# Design review: a minibinder against an Agaricomycetes glutathione peroxidase

The target was glutathione peroxidase from Agaricomycetes, possibly a single domain of it.

Target sequence: MTRADIKERVDKIIEENKVAVFSKSYCPYCMKAKKLLQNNYSDVQTTVLELDTENDGAQIQDYLQEKSGQRTVPNIFIGQKHIGGSSDLADLENEGKLKALMA

Starting binder: QIDFDKIEDELYEKFKKAYREAKNAEELKMAIHQIFYEAFKDEDDLEEEAEELADELDRIIEEADKQGEFGKEVSFEELFKKAFPEMIKILLLQ

Backbone model:
Amino acid sequence: MTRADIKERVDKIIEENKVAVFSKSYCPYCMKAKKLLQNNYSDVQTTVLELDTENDGAQIQDYLQEKSGQRTVPNIFIGQKHIGGSSDLADLENEGKLKALMA
Amino acid sequence: QIDFDKIEDELYEKFKKAYREAKNAEELKMAIHQIFYEAFKDEDDLEEEAEELADELDRIIEEADKQGEFGKEVSFEELFKKAFPEMIKILLLQ
């Protein structure tokens, strides 16, 4: 895929879903974030893209670095806003702020 | 009191086991990510640092695989020599 194709794909996932999680299927922090979302927000429209199964996974990570300042996974967006990783998601949940972002 | 020699020995044996048992680069990356998760999971503030290290090791592993060097002793030593000092730096952030 070209850089323009990568940008279009990533931006569409973020735009069209309340929650977008860029993930690697073997990453324990990614599993922790996905479990939190599944346990507490299973009714919210969520898309997970497993970058380790994508031919262009590294290029997607490069674009995410450019877009959000974060290359690492999990890389989480809610309502098109960059949330961060698993710890950032957990902090919002523990502070009672995450539910409002899902509305 | 932190016992750095014990930490080094434990990490070395875990990396050695992972490198010996992995059938391909994907299995090695999986094992390495699990090793760092278990090392840092109790420290909320260290996720980004752990994942930055893991991401760097992913790239080293992928480059070695691309060049046909996966499974060679030189590649193992390069990986461990990168991982251990960085892991210690992360632990000392506490």

All structures and binding effects described here were computed, not measured.

## 1. Tyr37→Arg

Tyr37→Arg was predicted to be very harmful, and the starting design remained the baseline. The tyrosine, on binder helix 2, had rested against target Pro28 and Tyr29, whereas the arginine candidate could not be placed reliably on the target. A flexible, charged side chain was probably a poor partner for those two rings.

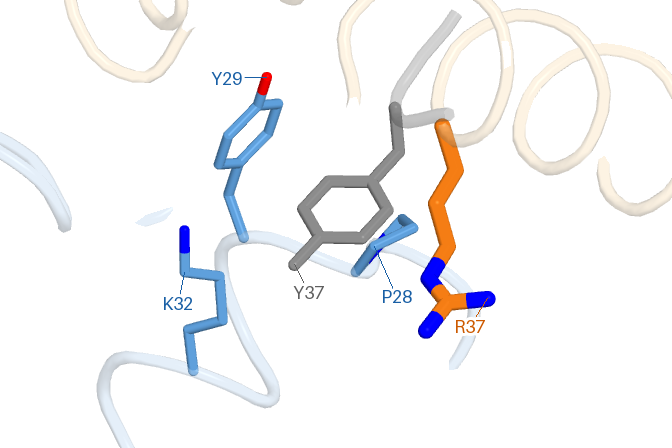
Tyr37→Arg beside target Pro28, Tyr29 and Lys32, with the old side chain in gray, the new one in orange and target residues in blue. The close-ups each come from a single predicted structure, whose polar contacts are dashed; only those that persist from model to model count as bonds in the text.

## 2. Leu79→Glu

With Leu79→Glu, predicted binding was essentially unchanged. Neither residue at this helix 4 position made lasting contact with the target, which may explain why an added charge mattered so little. The baseline kept leucine.

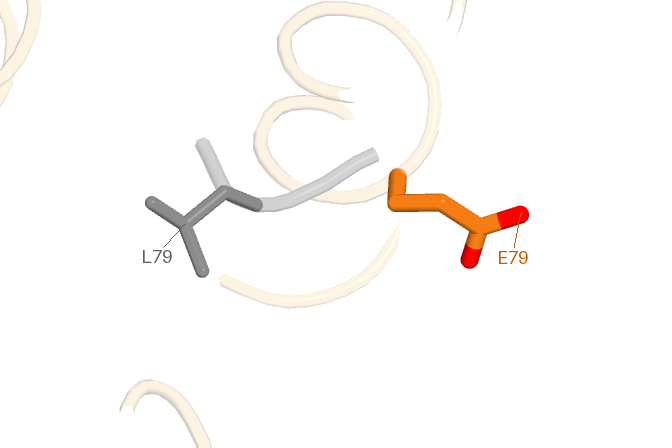
Leu79→Glu, with the old binder laid onto the new pose and no target residue near enough to draw.

## 3. Glu26→His

Glu26→His ranked level with the baseline and was not adopted. On helix 2, the glutamate had sat near the similarly charged target Asp52. Histidine removed that pairing and leaned against target Tyr26, but this seemingly favorable exchange brought no net benefit.

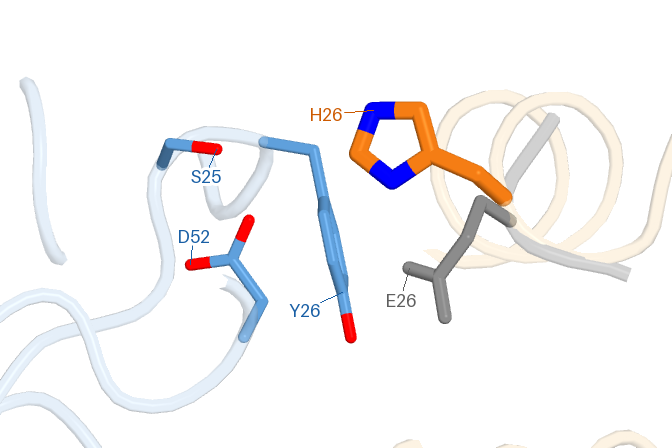
Glu26→His near target Ser25, Tyr26 and Asp52.

## 4. Gln34→Ala/Lys41→Leu

Gln34→Ala/Lys41→Leu reduced predicted binding and was dropped. Gln34 on helix 2 had grazed target Pro28, and Lys41 in the following loop had grazed target Tyr29; neither replacement held a steady contact. Elsewhere, binder Asp44 gained a salt bridge to target Lys32 and contact with Ser87, while binder Glu47 reached target Gly85. With gains as well as losses, the contacts did not clearly explain the decline or single out either substitution.

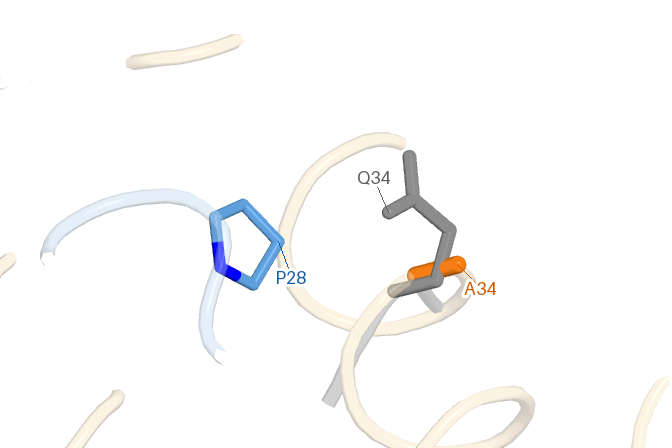
Gln34→Ala beside target Pro28.

## 5. Glu51→Gln

Glu51→Gln improved predicted binding and became the baseline. This helix 3 residue stayed against target Tyr29 and Thr72 and added a hydrogen bond to the backbone of target Val73. Glutamine is about the size of glutamate, but it is neutral and can donate a hydrogen bond. The benefit may have come from that bond or from no longer holding a charge against an uncharged patch.

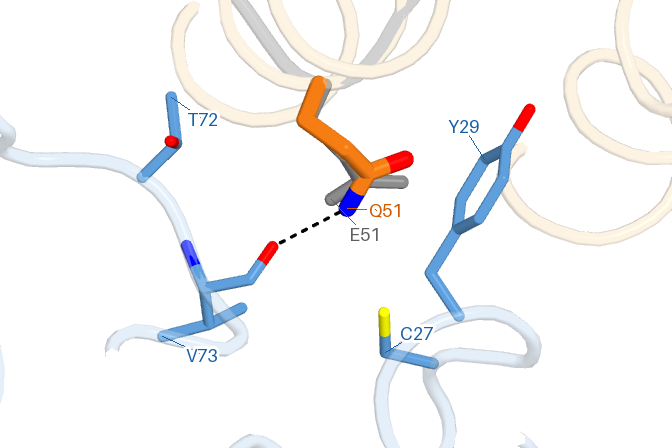
Glu51→Gln among target Cys27, Tyr29, Thr72 and Val73.

## 6. Phe40→Gln/Gln51→Trp

The Phe40→Gln/Gln51→Trp candidate ranked far lower and was discarded. It gave no dependable bound arrangement. In the baseline, Phe40 on helix 2 had brushed target Tyr29, and Gln51 had fitted against target Tyr29, Thr72 and the Val73 backbone. Tryptophan may have been too bulky for that site, although losing the phenylalanine could also have disturbed the binder's own packing.

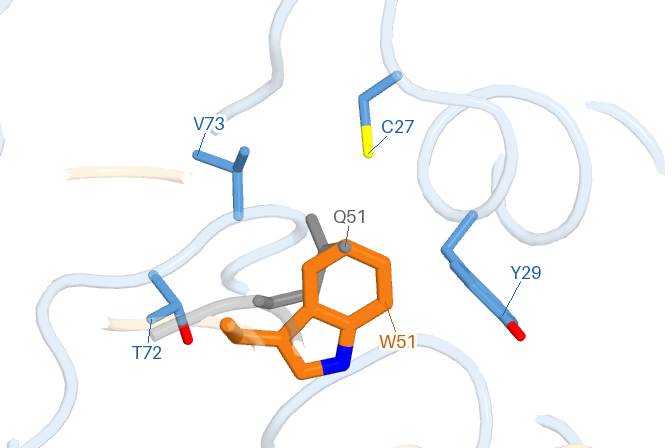
Gln51→Trp with target Cys27, Tyr29, Thr72 and Val73.

## 7. Glu26→Lys

Glu26→Lys was predicted to be harmless but offered no gain, so glutamate stayed. In this baseline Glu26 had no persistent target contact, while lysine lay against target Tyr26. As with histidine, reaching that ring from this position made no evident difference.

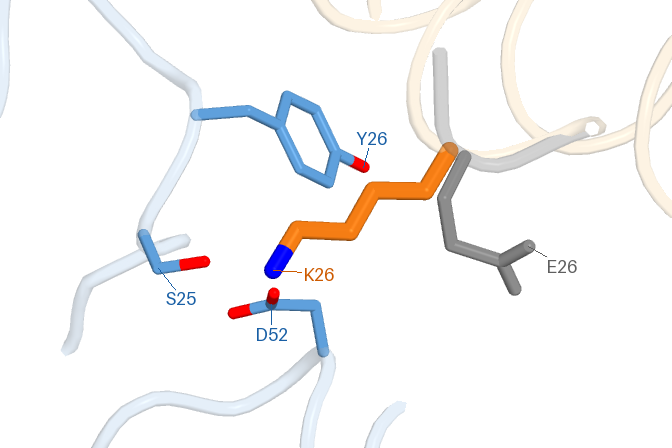
Glu26→Lys near target Ser25, Tyr26 and Asp52.

## 8. Lys29→Leu/Asp44→Thr

Predicted binding was reduced by Lys29→Leu/Asp44→Thr, and neither substitution was kept. Leucine preserved the contact that Lys29 had made from helix 2 with target Tyr26. On helix 3, Asp44 had been near the negatively charged target Asp91; threonine removed that pairing and hydrogen-bonded through its backbone to target Ser87. These changes looked benign and left the decline unexplained.

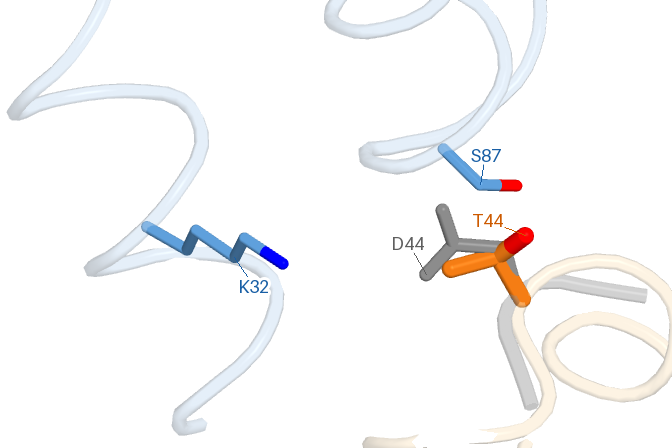
Asp44→Thr beside target Lys32 and Ser87.

## 9. Tyr37→Phe/Arg59→Gln

Tyr37→Phe/Arg59→Gln left predicted binding about the same, and the baseline stood. Phenylalanine retained the contacts with target Pro28 and Tyr29 and also met Lys32, suggesting that the ring mattered more than the hydroxyl. On helix 3, Arg59 had pressed against target Arg71, positive against positive, whereas glutamine only skimmed it. Any relief of repulsion did not show in the pair's outcome.

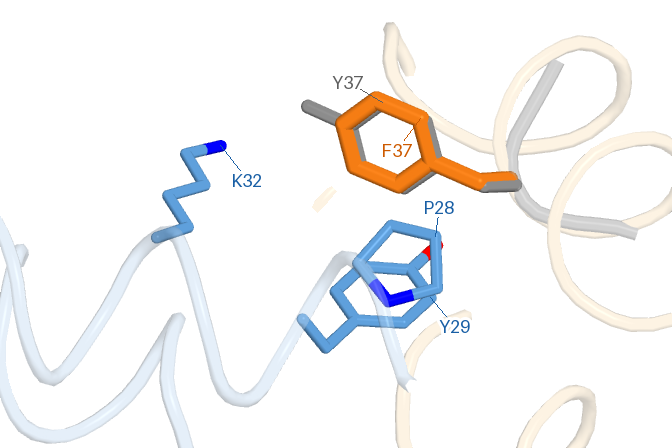
Tyr37→Phe with target Pro28, Tyr29 and Lys32.

## 10. Met30→Ala/Arg59→Gln

Met30→Ala/Arg59→Gln was predicted to be helpful, and both substitutions entered the baseline. Despite its small size, alanine on helix 2 kept the methionine's contact with target Tyr26. Gln59 again replaced the close approach of like charges at target Arg71 with a light touch. Less crowding at the tyrosine and less repulsion were both plausible reasons. The contrast with candidate 9 hinted at a role for alanine, but it was not tested alone.

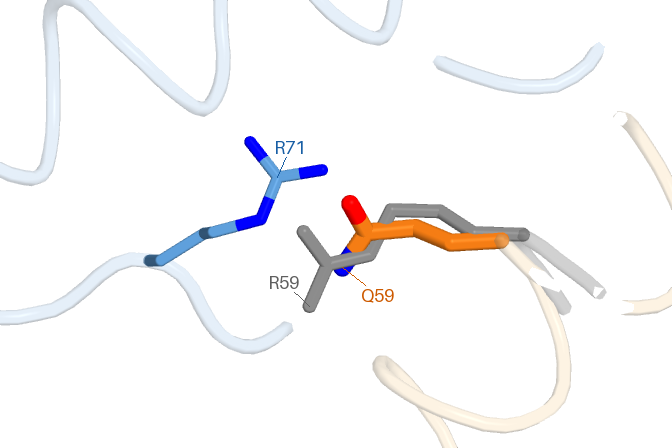
Arg59→Gln beside target Arg71.

## 11. Phe36→Ile/Asp44→Pro

Phe36→Ile/Asp44→Pro ranked alongside the baseline and was set aside. Position 36 on helix 2 had no stable target contact with either residue. Pro44 kept the backbone hydrogen bond to target Ser87, but lost the aspartate's packing there and its charge pairing with target Asp91. Binder Glu47 meanwhile settled against that serine. Proline was perhaps tolerated because it lay near the start of helix 3, where it is least disruptive.

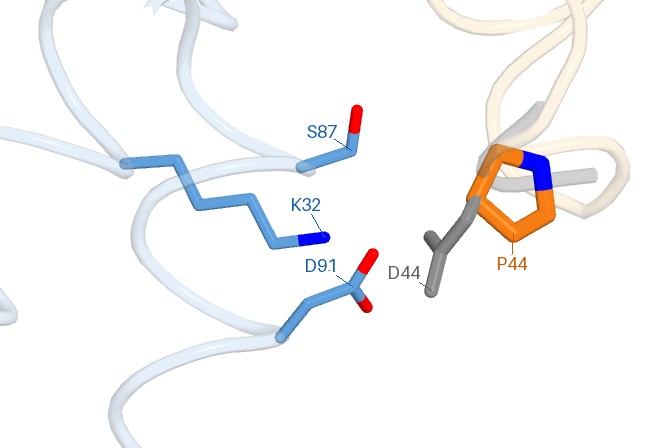
Asp44→Pro near target Lys32, Ser87 and Asp91.

## 12. Tyr37→Phe/Ala50→Thr

The pair Tyr37→Phe/Ala50→Thr was predicted to be neutral and was not carried forward. Phe37 once more lay against target Pro28 and Tyr29 and added Lys32. On helix 3, Thr50 made only glancing contact with target Tyr29, as alanine had. The result again suggested that either aromatic ring could serve at binder position 37.

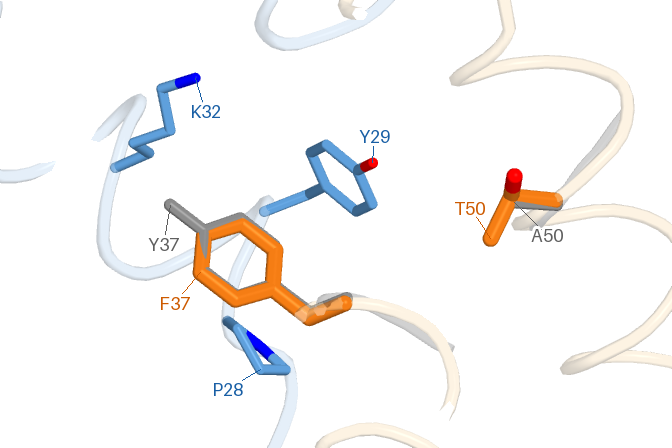
Tyr37→Phe/Ala50→Thr with target Pro28, Tyr29 and Lys32.

## 13. Glu49→Lys

After Glu49→Lys, predicted binding was effectively unchanged, so the baseline kept glutamate. Although helix 3 supplied much of the interface, neither side chain here engaged the target steadily, which probably made the charge reversal easy to accommodate.

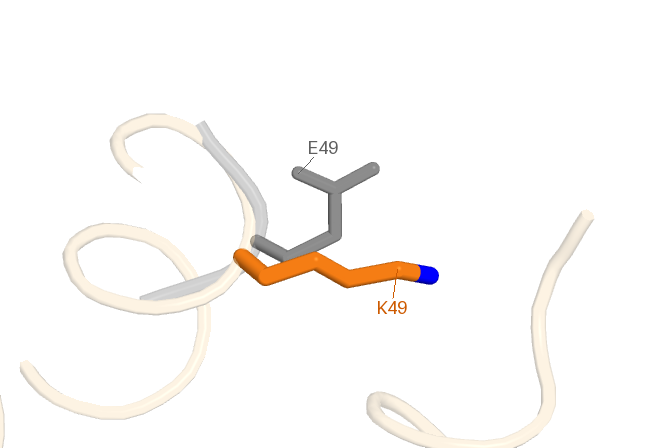
Glu49→Lys, with no target residue close enough to draw.

## 14. Gln51→Ser

Gln51→Ser was predicted to be harmless, though without a gain it did not displace glutamine. Serine still touched target Thr72 but gave up both Tyr29 and the hydrogen bond to the Val73 backbone. That bond therefore appeared dispensable. Glutamine's earlier advantage over glutamate more likely reflected removal of the charge, since serine is also polar and neutral.

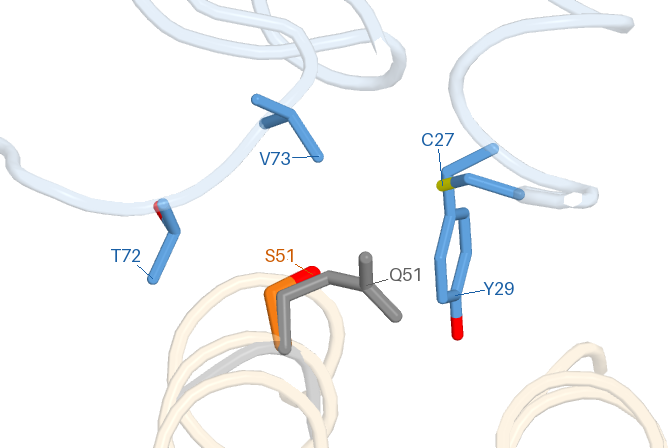
Gln51→Ser among target Cys27, Tyr29, Thr72 and Val73.

## 15. Glu48→Lys/Ala50→Thr

Glu48→Lys/Ala50→Thr ranked higher and became the baseline. Position 48 on helix 3 had no lasting target contact before or after, and position 50 still only brushed target Tyr29, so the contacts did not explain the gain. Thr50 had already appeared in a neutral pair, which pointed tentatively to the lysine, perhaps through longer-range electrostatics. Neither substitution was isolated, however.

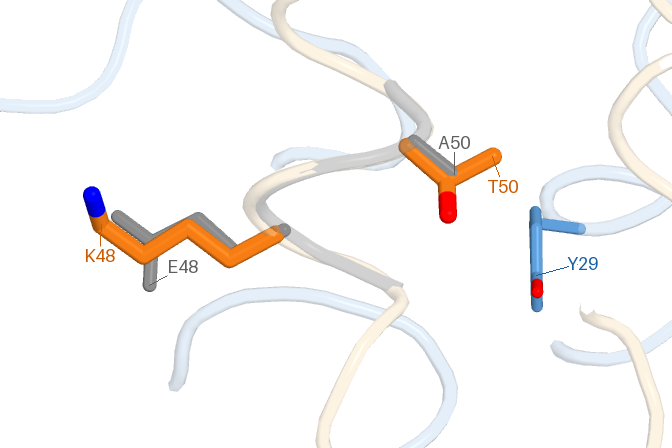
Glu48→Lys/Ala50→Thr with target Tyr29.

## 16. Lys29→Phe/Gln51→Ile

Lys29→Phe/Gln51→Ile sharply reduced predicted binding and was rejected. Phe29 remained against target Tyr26. Ile51 still met target Tyr29 and Thr72 but lost the hydrogen bond to Val73. In addition, binder Glu47 lost its contact with target Gly85 and a hydrogen bond to Ser87. Because serine had managed without the Val73 bond, a likelier cause was that branched, nonpolar isoleucine shifted how helix 3 sat, though the phenylalanine could have contributed.

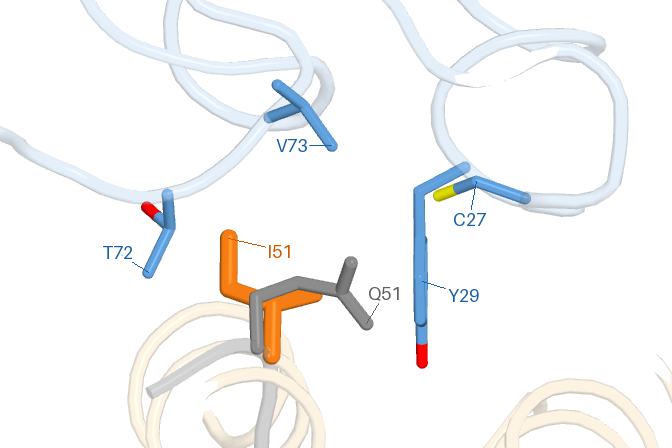
Gln51→Ile beside target Cys27, Tyr29, Thr72 and Val73.

## 17. Ala30→Leu/Gln51→Phe

Ala30→Leu/Gln51→Phe was predicted to be severely harmful, leaving the baseline in place. Ala30 had touched target Tyr26, and Gln51 had met target Tyr29, Thr72 and Val73; with both enlarged, no trustworthy complex emerged. The failure resembled that of the tryptophan candidate and suggested too little room for a ring at position 51. Crowding by Leu30 could not be excluded, although methionine had fitted there.

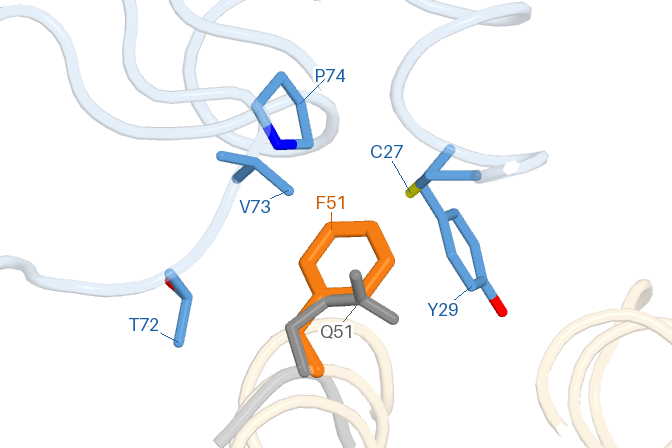
Gln51→Phe with target Cys27, Tyr29, Thr72, Val73 and Pro74.

## The resulting design

Candidate 15 was the best overall. It ranked far higher than the starting design and had a confidently predicted interface. It carried Met30→Ala/Glu48→Lys/Ala50→Thr/Glu51→Gln/Arg59→Gln.

Final binder: QIDFDKIEDELYEKFKKAYREAKNAEELKAAIHQIFYEAFKDEDDLEKETQELADELDQIIEEADKQGEFGKEVSFEELFKKAFPEMIKILLLQ

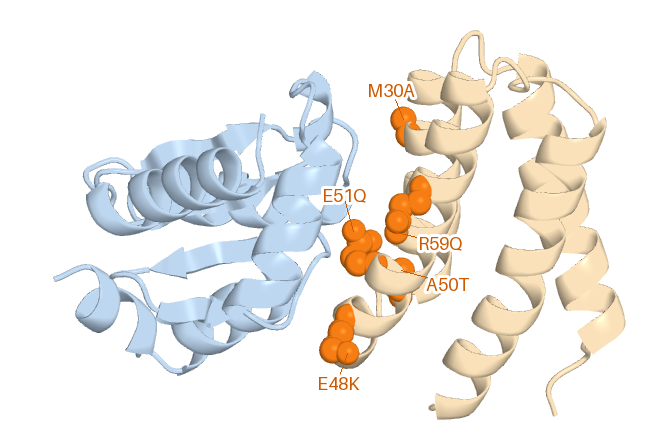
The whole final complex, with the target in pale blue, the binder in pale orange and side chains that differ from the start as orange spheres.

## What the predictions favored

Binder helix 2 covered the target's exposed rings. Lys29, Ala30 and His33 gathered around target Tyr26, with a small side chain sufficient at position 30. Against target Pro28 and Tyr29, the predictions favored an aromatic residue at binder position 37, either tyrosine or phenylalanine.

Helix 3 supplied the polar network. Binder Glu47 lay against target Tyr29 and Gly85 through Ser87, hydrogen-bonding to both serines, and binder Glu52 touched target Thr72. Binder Asp55 formed a salt bridge with target Arg71 and a hydrogen bond with Gln61, while binder Asp58 did the same with target Lys24 and Tyr26, respectively. These acids were never varied, so the case for keeping them rested on modelled contacts alone. Binder Asp44 paired with target Lys32 in the final model, although proline had been tolerated there.

The predictions favored a neutral, polar side chain of modest size at binder position 51, namely glutamine or serine. At position 59, glutamine ended up hydrogen-bonded to target Arg71, where arginine had presented a like charge. Gln59 was supported as a pair with Ala30, as was Lys48 with Thr50. The substitutions tried at binder positions 26, 49 and 79 made little difference.

The predictions argued against arginine at binder position 37 and glutamate at 51, and against the pairs Gln34→Ala/Lys41→Leu and Lys29→Leu/Asp44→Thr. The most consistent warning concerned bulky or branched hydrophobic residues at position 51: each came with a second substitution, but every candidate carrying one ranked far lower.